A nanobody against a winged helix-turn-helix protein from Nitrospira

The binder covered a surface where helices, strand and loops meet on a winged helix-turn-helix domain-containing protein from Nitrospira sp. Aromatic and aliphatic side chains lay there among charged and polar ones.

Target sequence: MLRTDALESAIRQELARVGTCTLEELNERVPYYSWNQVFSAVDRLSRAGTVTLQRPDSSDYILSLAPR

Starting nanobody sequence: QVQLQESGGGLVAAGGSLRLSCAASGNSGEIAFTGWYRQAPGKERELVASINSGGRTQYADSVKGRFTISRDNAKNTVYLAMASLKPEDTAVYYCAAYVLEPLPGLPNSARLSTYWGQGTQVTVSS

Structure prediction before any mutation:
């Protein structure tokens, strides 16, 4: 069973710390979770409006906390 | 609005092979990750194999050396080749795709959306 509350908190804390990262970099920074757990958590956070994904200058998508 | 259609499941004797297909259609963004999952009765759904946009793969320990995930970008299809099948591989197999979908009016911004297929039954007889 996935522990979604803990992972979502860890993602928010990491983004607050680093500002931005790619999805692959995020997965490296939460190493006790698989790709599917991380991507599912990002999906939920994105649907809630908590995080954004942007691709400036045709680079990889960059994940960050949504502005308030 | 991605639709995923699995196929290739069925009944097979132990030691046999099957190839599952997951065809993606619809108005899709950039697929970041496609995975095959399975769920046996009374058990949690588990990731079996995955492939990301760069072609890197991951496998569950229980299937390494027996299963191979691959992708045909021209057909928007991901395959799971299953060999040396065991009764323990019996499950409903699902594909999932994690898609970066551009936001309306903000073409450099996206959301990550998850799409699932309906599942296909694989039954391995002893």
């Amino acid at each position: 069973m996935l522990r979604t509350d803990a992972l979502e908190s860890a993602i928010r804390q990491e983004l607050a710390r680093v500002g931005t990262c790619t999805l692959e970099e995020l997965n490296e920074r939460v190493p006790y979770y698989s790709w599917n757990q991380v991507f599912s958590a990002v999906d939920r956070l994105s649907r809630a409006g908590t995080v954004t994904l942007q691709r400036p200058d045709s680079s990889d998508y960059i994940l960050s906390l949504a502005p308030r | 609005q991605v639709q995923l259609q699995e196929s290739g499941g069925g009944l097979v004797a132990a030691g046999g092979s099957l190839r599952l297909s997951c065809a993606a259609s619809g108005n899709s963004g950039e697929i970041a990750f496609t995975g095959w999952y399975r769920q046996a009765p009374g058990k949690e759904r588990e990731l079996v194999a995955s492939i990301n946009s760069g072609g890197r793969t991951q496998y569950a320990d229980s299937v390494k050396g027996r299963f191979t995930i691959s992708r045909d970008n021209a057909k928007n299809t991901v395959y799971l080749a299953m060999a040396s099948l065991k009764p323990e591989d019996t499950a409903v197999y699902y594909c999932a795709a994690y898609v970066l979908e551009p936001l309306p009016g903000l073409p450099n911004s996206a959301r990550l959306s998850t799409y699932w297929g309906q599942g296909t039954q694989v039954t391995v007889s002893s």

All structures and binding outcomes described here were computed, and none was measured. Numbering runs sequentially along each chain, not by an antibody convention, and every mutation was in the binder.

At the start, the binder's Phe33, in CDR1, lay against the target's helical Trp35, Asn36 and Phe39, while CDR2 also met Trp35. CDR3 reached from that helix to the target's Leu53, Arg55 and Tyr61, with the binder's Asn108 and Ala110 forming backbone hydrogen bonds to Arg55 and Leu53, respectively. Each variant was made from the best design so far and compared with it.

The first variant, p.Leu112Val in CDR3, left computed binding about the same. Leucine had touched the target's Leu23, Phe39 and Val42, whereas the shorter valine met Phe39 and Asp43. A smaller hydrophobic group was apparently tolerated, but it was not carried forward.

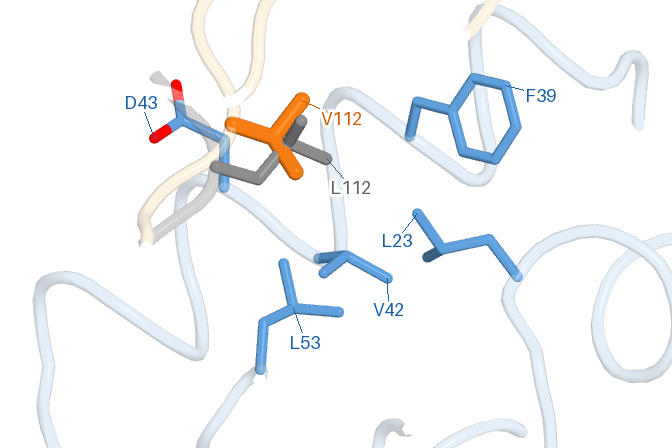
The p.Leu112Val site with target Leu23, Phe39, Val42, Asp43 and Leu53; close-ups show the old side chain in gray, the new in orange and target residues in blue. Each close-up shows one of several predicted models, with close polar atoms joined by dashes; the description keeps to bonds found in a majority of the models.

With p.Gln58Lys, in CDR2, the prediction again hardly moved. Glutamine had rested against the target's Trp35. The lysine could not be placed reliably, so its contacts offered no explanation, and glutamine stayed.

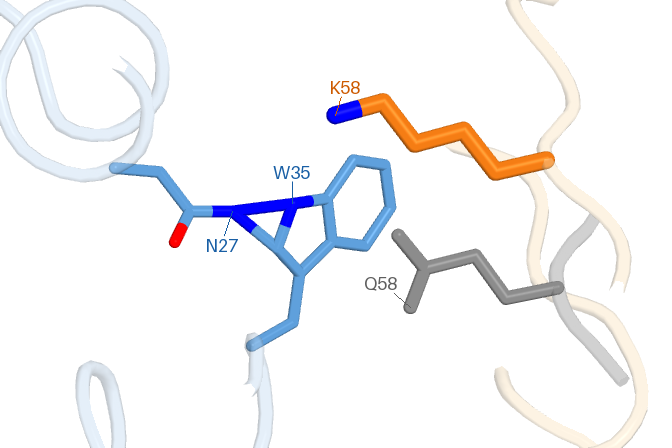
The p.Gln58Lys mutation beside target Asn27 and Trp35.

The CDR3 mutation p.Pro102Ala made no appreciable difference to predicted binding. Proline had only grazed the target's Tyr61, which suggested there was little contact to lose, although the alanine's placement was uncertain. The starting design remained the reference.

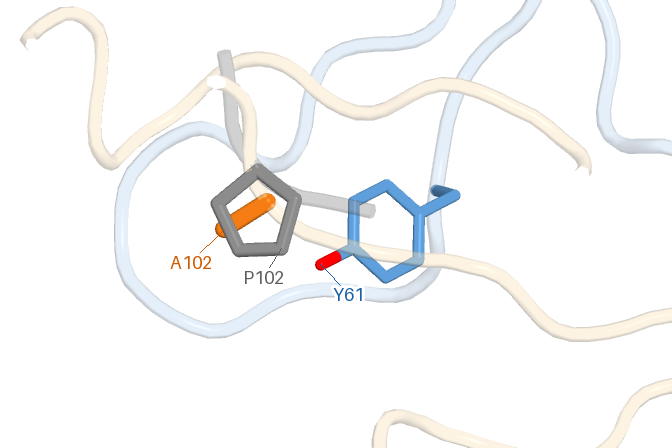
The p.Pro102Ala mutation near target Tyr61.

A variant combining p.Leu100Ile and p.Ser109Thr, both in CDR3, was a far better predicted binder. Isoleucine kept leucine's contacts with the target's Leu53 and Tyr61 but gave up Leu23. Threonine, like serine, brushed the target's Leu53 and Gln54, though no longer Tyr61. Elsewhere, the binder's Tyr37 gained a hydrogen bond to Asn36, its Ser50 settled against Trp35, and its Ala110 against Leu53. Both new residues branch at the beta carbon and may have steadied the loop, but neither could be credited alone. This became the best design so far.

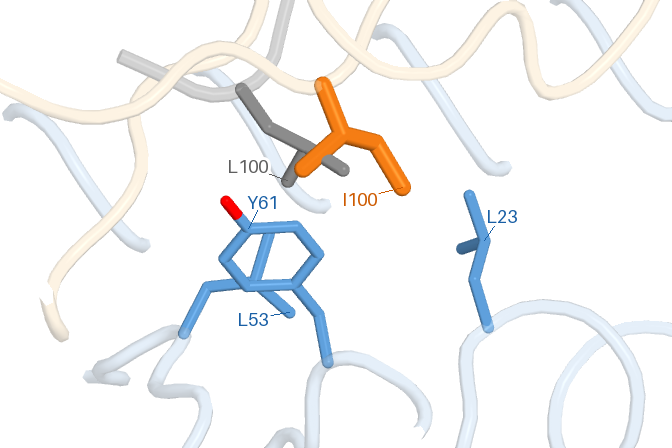
The p.Leu100Ile mutation with target Leu23, Leu53 and Tyr61.

Computed binding went down sharply with p.Asn52Thr in CDR2. Threonine touched the target's Trp35 as asparagine had, but the binder's Ser50 lost that ring and its Gln58 lost a hydrogen bond to the Trp35 backbone. The binder's Ala110 also lost its packing against Leu53, while its Arg56 gained a salt bridge to Glu24. The branched side chain may have disturbed the fit around the tryptophan, and it was discarded.

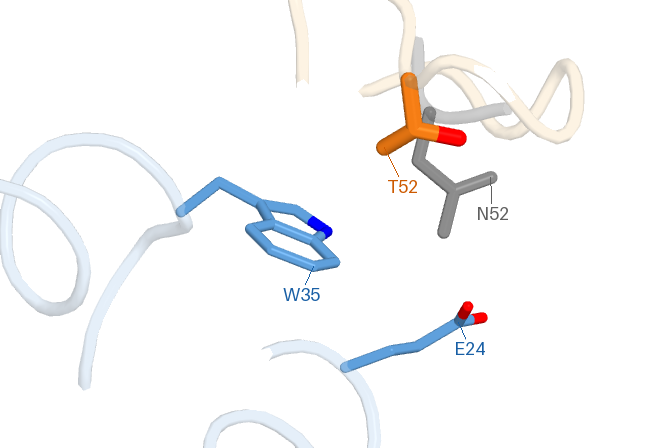
The p.Asn52Thr mutation with target Glu24 and Trp35.

The CDR3 variant p.Thr109Val came out level in the prediction. Valine skimmed the target's Leu53 and Gln54 as threonine had, and Tyr61 too. Since the two side chains are similar in shape, the hydroxyl seemed to matter little. Threonine was retained.

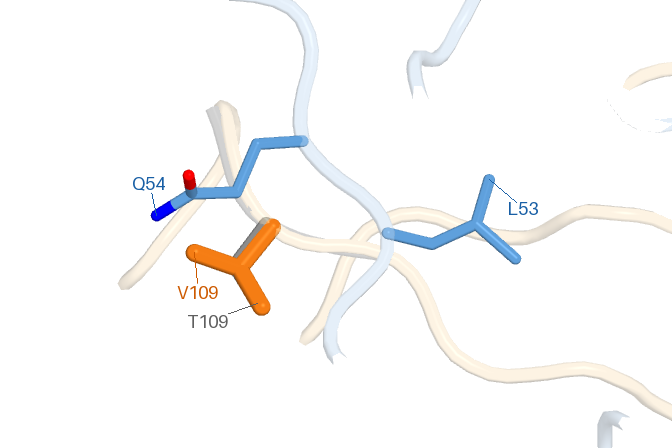
The p.Thr109Val mutation alongside target Leu53 and Gln54.

Together, p.Asn52Leu in CDR2 and p.Ile100Tyr in CDR3 were predicted to bind worse. Leucine extended from the target's Trp35 to Glu24 and Phe39, and tyrosine added Leu23 to the existing contacts with Leu53 and Tyr61. The binder's Tyr98 traded packing against Asn36 for a hydrogen bond, while its Ser50 again lost Trp35 and its Gln58 lost the bond to that residue's backbone. The larger side chains may have reached further at the expense of their neighbours, though their effects could not be separated. Neither was kept.

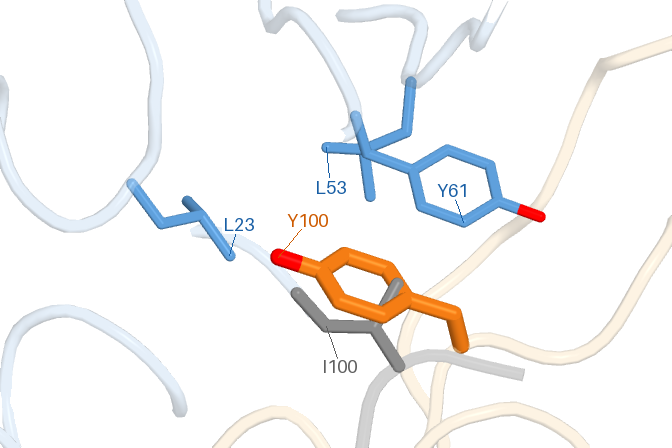
The p.Ile100Tyr mutation with target Leu23, Leu53 and Tyr61.

The variant p.Pro102Ile, in CDR3, came out behind in the prediction. Isoleucine pressed against the target's Tyr61, which proline had scarcely reached, and the binder's Glu30 also came to touch that ring. Added contact did not explain the decline. Because alanine had been tolerated earlier, extra bulk seemed a likelier cause than the loss of proline's rigidity. Proline stayed.

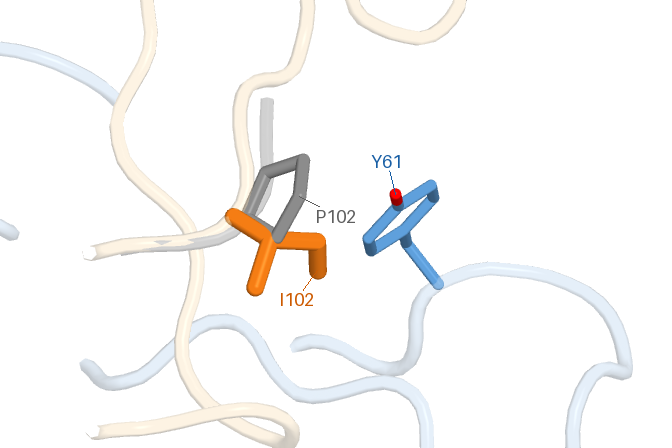
The p.Pro102Ile mutation next to target Tyr61.

Further along CDR3, p.Thr114Ile gave a poorer predicted binder. A glancing contact with the target's Phe39 became full packing, and the binder's Leu112 gained a backbone hydrogen bond with Arg47. These seemingly favorable changes left the result unexplained, and the mutation was dropped.

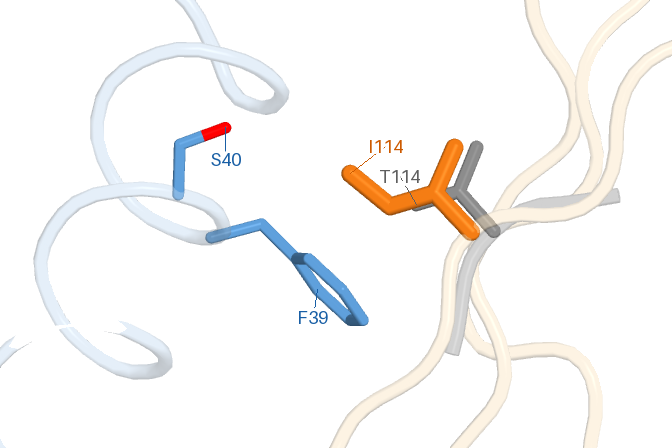
The p.Thr114Ile mutation with target Phe39 and Ser40.

With p.Asn52Val, in CDR2, the design was predicted to bind far worse. Valine kept the target's Trp35 and added Phe39, while the binder's Tyr98 reached Ser40 and its Thr114 hydrogen-bonded to Asp43. However, the binder's Ser50 and Ala110 lost their packing against Trp35 and Leu53, respectively. Every replacement at position 52 had coincided with Ser50 leaving the tryptophan, suggesting that asparagine's small, flat amide suited this close fit. Asparagine was kept.

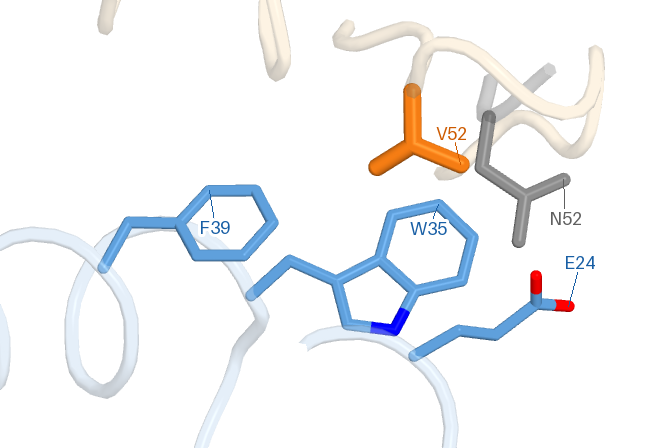
The p.Asn52Val mutation among target Glu24, Trp35 and Phe39.

Computed binding went up with p.Glu101Asp in CDR3. Glutamate had made slight contact with the target's Tyr61, and aspartate had no consistent contact at all, so the interface did not account for the gain. Holding the same charge on a shorter side chain may have suited the loop's own conformation. This variant became the best design so far.

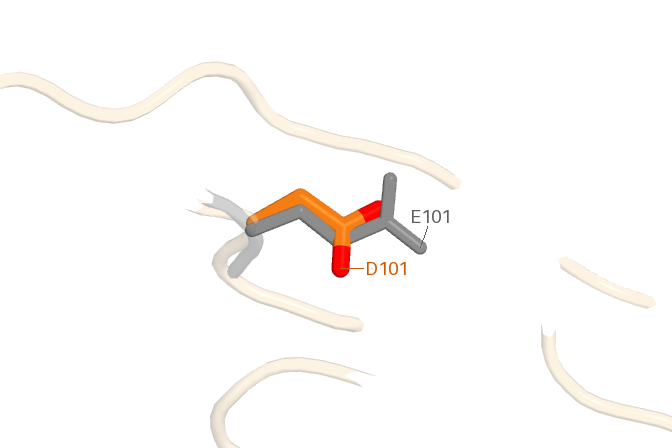
The p.Glu101Asp mutation, with no target residue near enough to be drawn.

The CDR3 pair p.Pro102Leu and p.Asn108Glu came out behind in the prediction. Leucine lightly touched the target's Arg55 as well as Tyr61. Glutamate preserved the backbone hydrogen bond to Arg55 and lay against both that residue and the target's Pro56, but formed no salt bridge. The result agreed with bulk being unwelcome at position 102, although either mutation could have been responsible. Both were set aside.

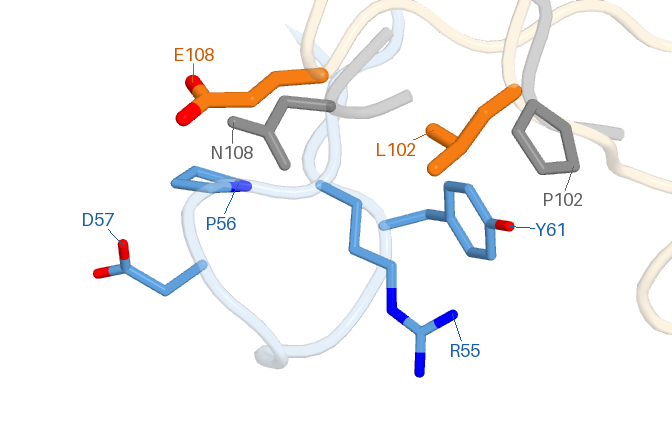
The p.Pro102Leu and p.Asn108Glu mutations with target Arg55, Pro56, Asp57 and Tyr61.

The variant p.Leu112Asp, in CDR3, was a much poorer predicted binder. In the best design so far, leucine had nestled among the target's Phe39, Val42, Asp43 and Leu53. No dependable pose emerged for aspartate, but a carboxylate would probably be costly to bury in this largely nonpolar patch, especially beside another acid. That reading also fitted the earlier tolerance of valine. Leucine remained.

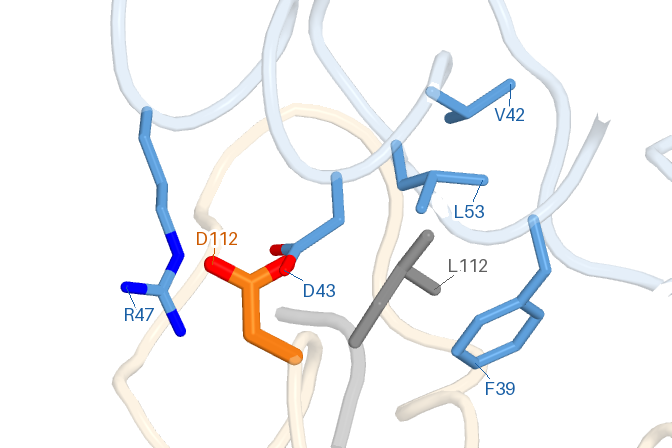
The p.Leu112Asp variant laid onto the earlier design's pose, with target Phe39, Val42, Asp43, Arg47 and Leu53.

In CDR2, p.Gln58Pro sent computed binding steeply down. Glutamine had both leaned on the target's Trp35 and hydrogen-bonded to its backbone, and the variant's pose was uncertain. Proline cannot donate such a bond and restricts the binder's own backbone. As lysine had been tolerated in the starting design, the cost may have been particular to proline, which was not adopted.

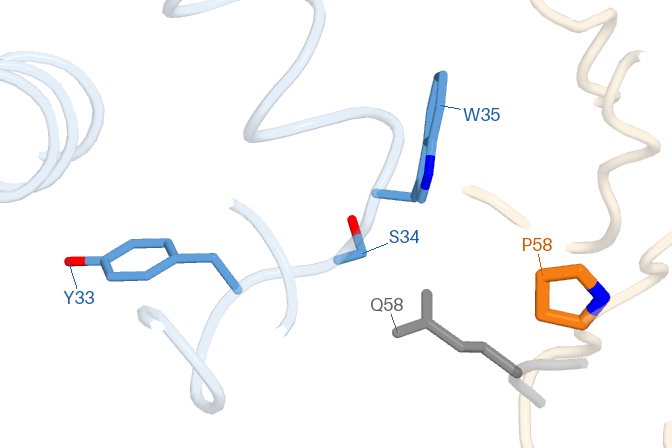
The p.Gln58Pro mutation with target Tyr33, Ser34 and Trp35.

The CDR3 variant p.Tyr98His was a better predicted binder. Tyrosine had touched the target's Asn36 and Phe39, whereas histidine touched only Phe39. The binder's framework Tyr37 also exchanged its hydrogen bond to Asn36 for packing. The smaller ring may have eased crowding near Asn36 while preserving an aromatic partner for Phe39. This was carried forward as the best design so far.

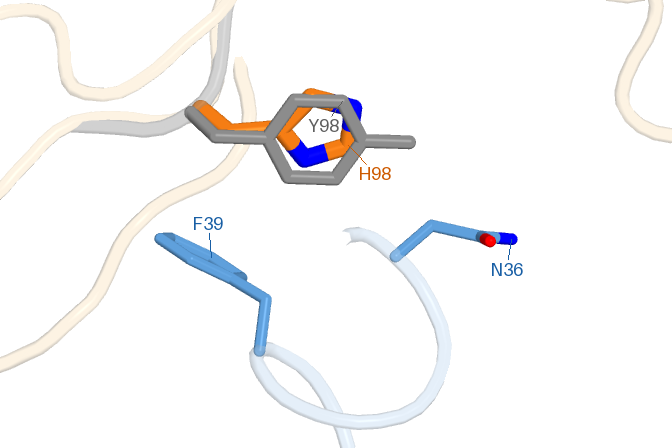
The p.Tyr98His mutation with target Asn36 and Phe39.

Predicted binding was essentially unchanged by p.Arg56Asn in CDR2. Arginine had formed a salt bridge with the target's Glu28 and rested against Trp35, and asparagine retained only the latter contact. The ion pair therefore seemed to contribute little, as is common where water competes for the charges. Arginine was left in place.

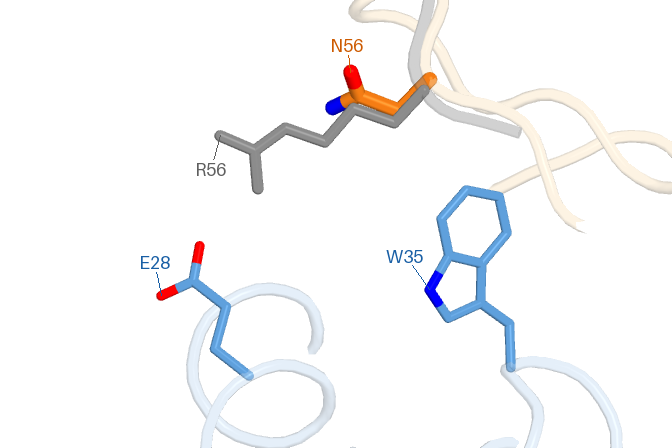
The p.Arg56Asn mutation with target Glu28 and Trp35.

The best design overall carried p.Tyr98His, p.Leu100Ile, p.Glu101Asp and p.Ser109Thr, all in CDR3. It was predicted to bind far better than the starting nanobody, and its interface was modelled with confidence.

Final nanobody sequence: QVQLQESGGGLVAAGGSLRLSCAASGNSGEIAFTGWYRQAPGKERELVASINSGGRTQYADSVKGRFTISRDNAKNTVYLAMASLKPEDTAVYYCAAHVIDPLPGLPNTARLSTYWGQGTQVTVSS

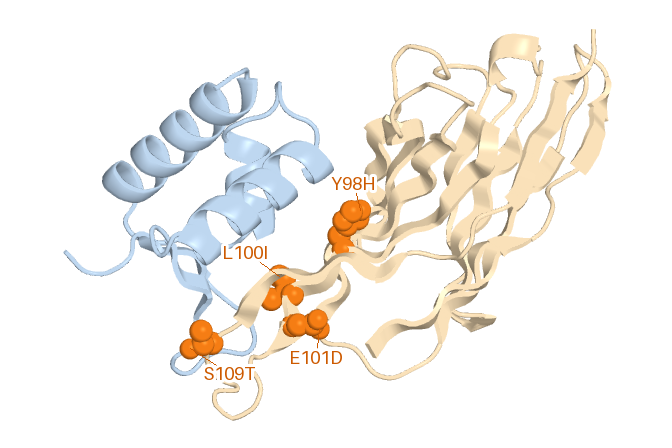
The whole final complex, with the target in pale blue, the binder in pale orange and side chains that differ from the start as orange spheres.

On this target, the predictions favored a close fit around Trp35, Asn36 and Phe39. The binder's Phe33 spanned these residues, while its Ser50, Asn52, Arg56 and Gln58 surrounded the tryptophan and its Tyr37 and Leu47 met Asn36. Asparagine was preferred at position 52, a long polar side chain suited 58, and histidine was favored over tyrosine at 98. The patch around the target's Phe39, Val42 and Leu53 called for an aliphatic residue at binder position 112.

Toward the target's Leu53, Arg55 and Tyr61, the favored CDR3 made backbone hydrogen bonds through Pro107, Asn108 and Ala110. It paired isoleucine at 100 with a small branched residue at 109 and carried aspartate at 101. The predictions argued against threonine or valine at 52, proline at 58, an acid at 112, and larger hydrophobic residues at 102 or 114. Additional contact alone was a poor guide to better computed binding.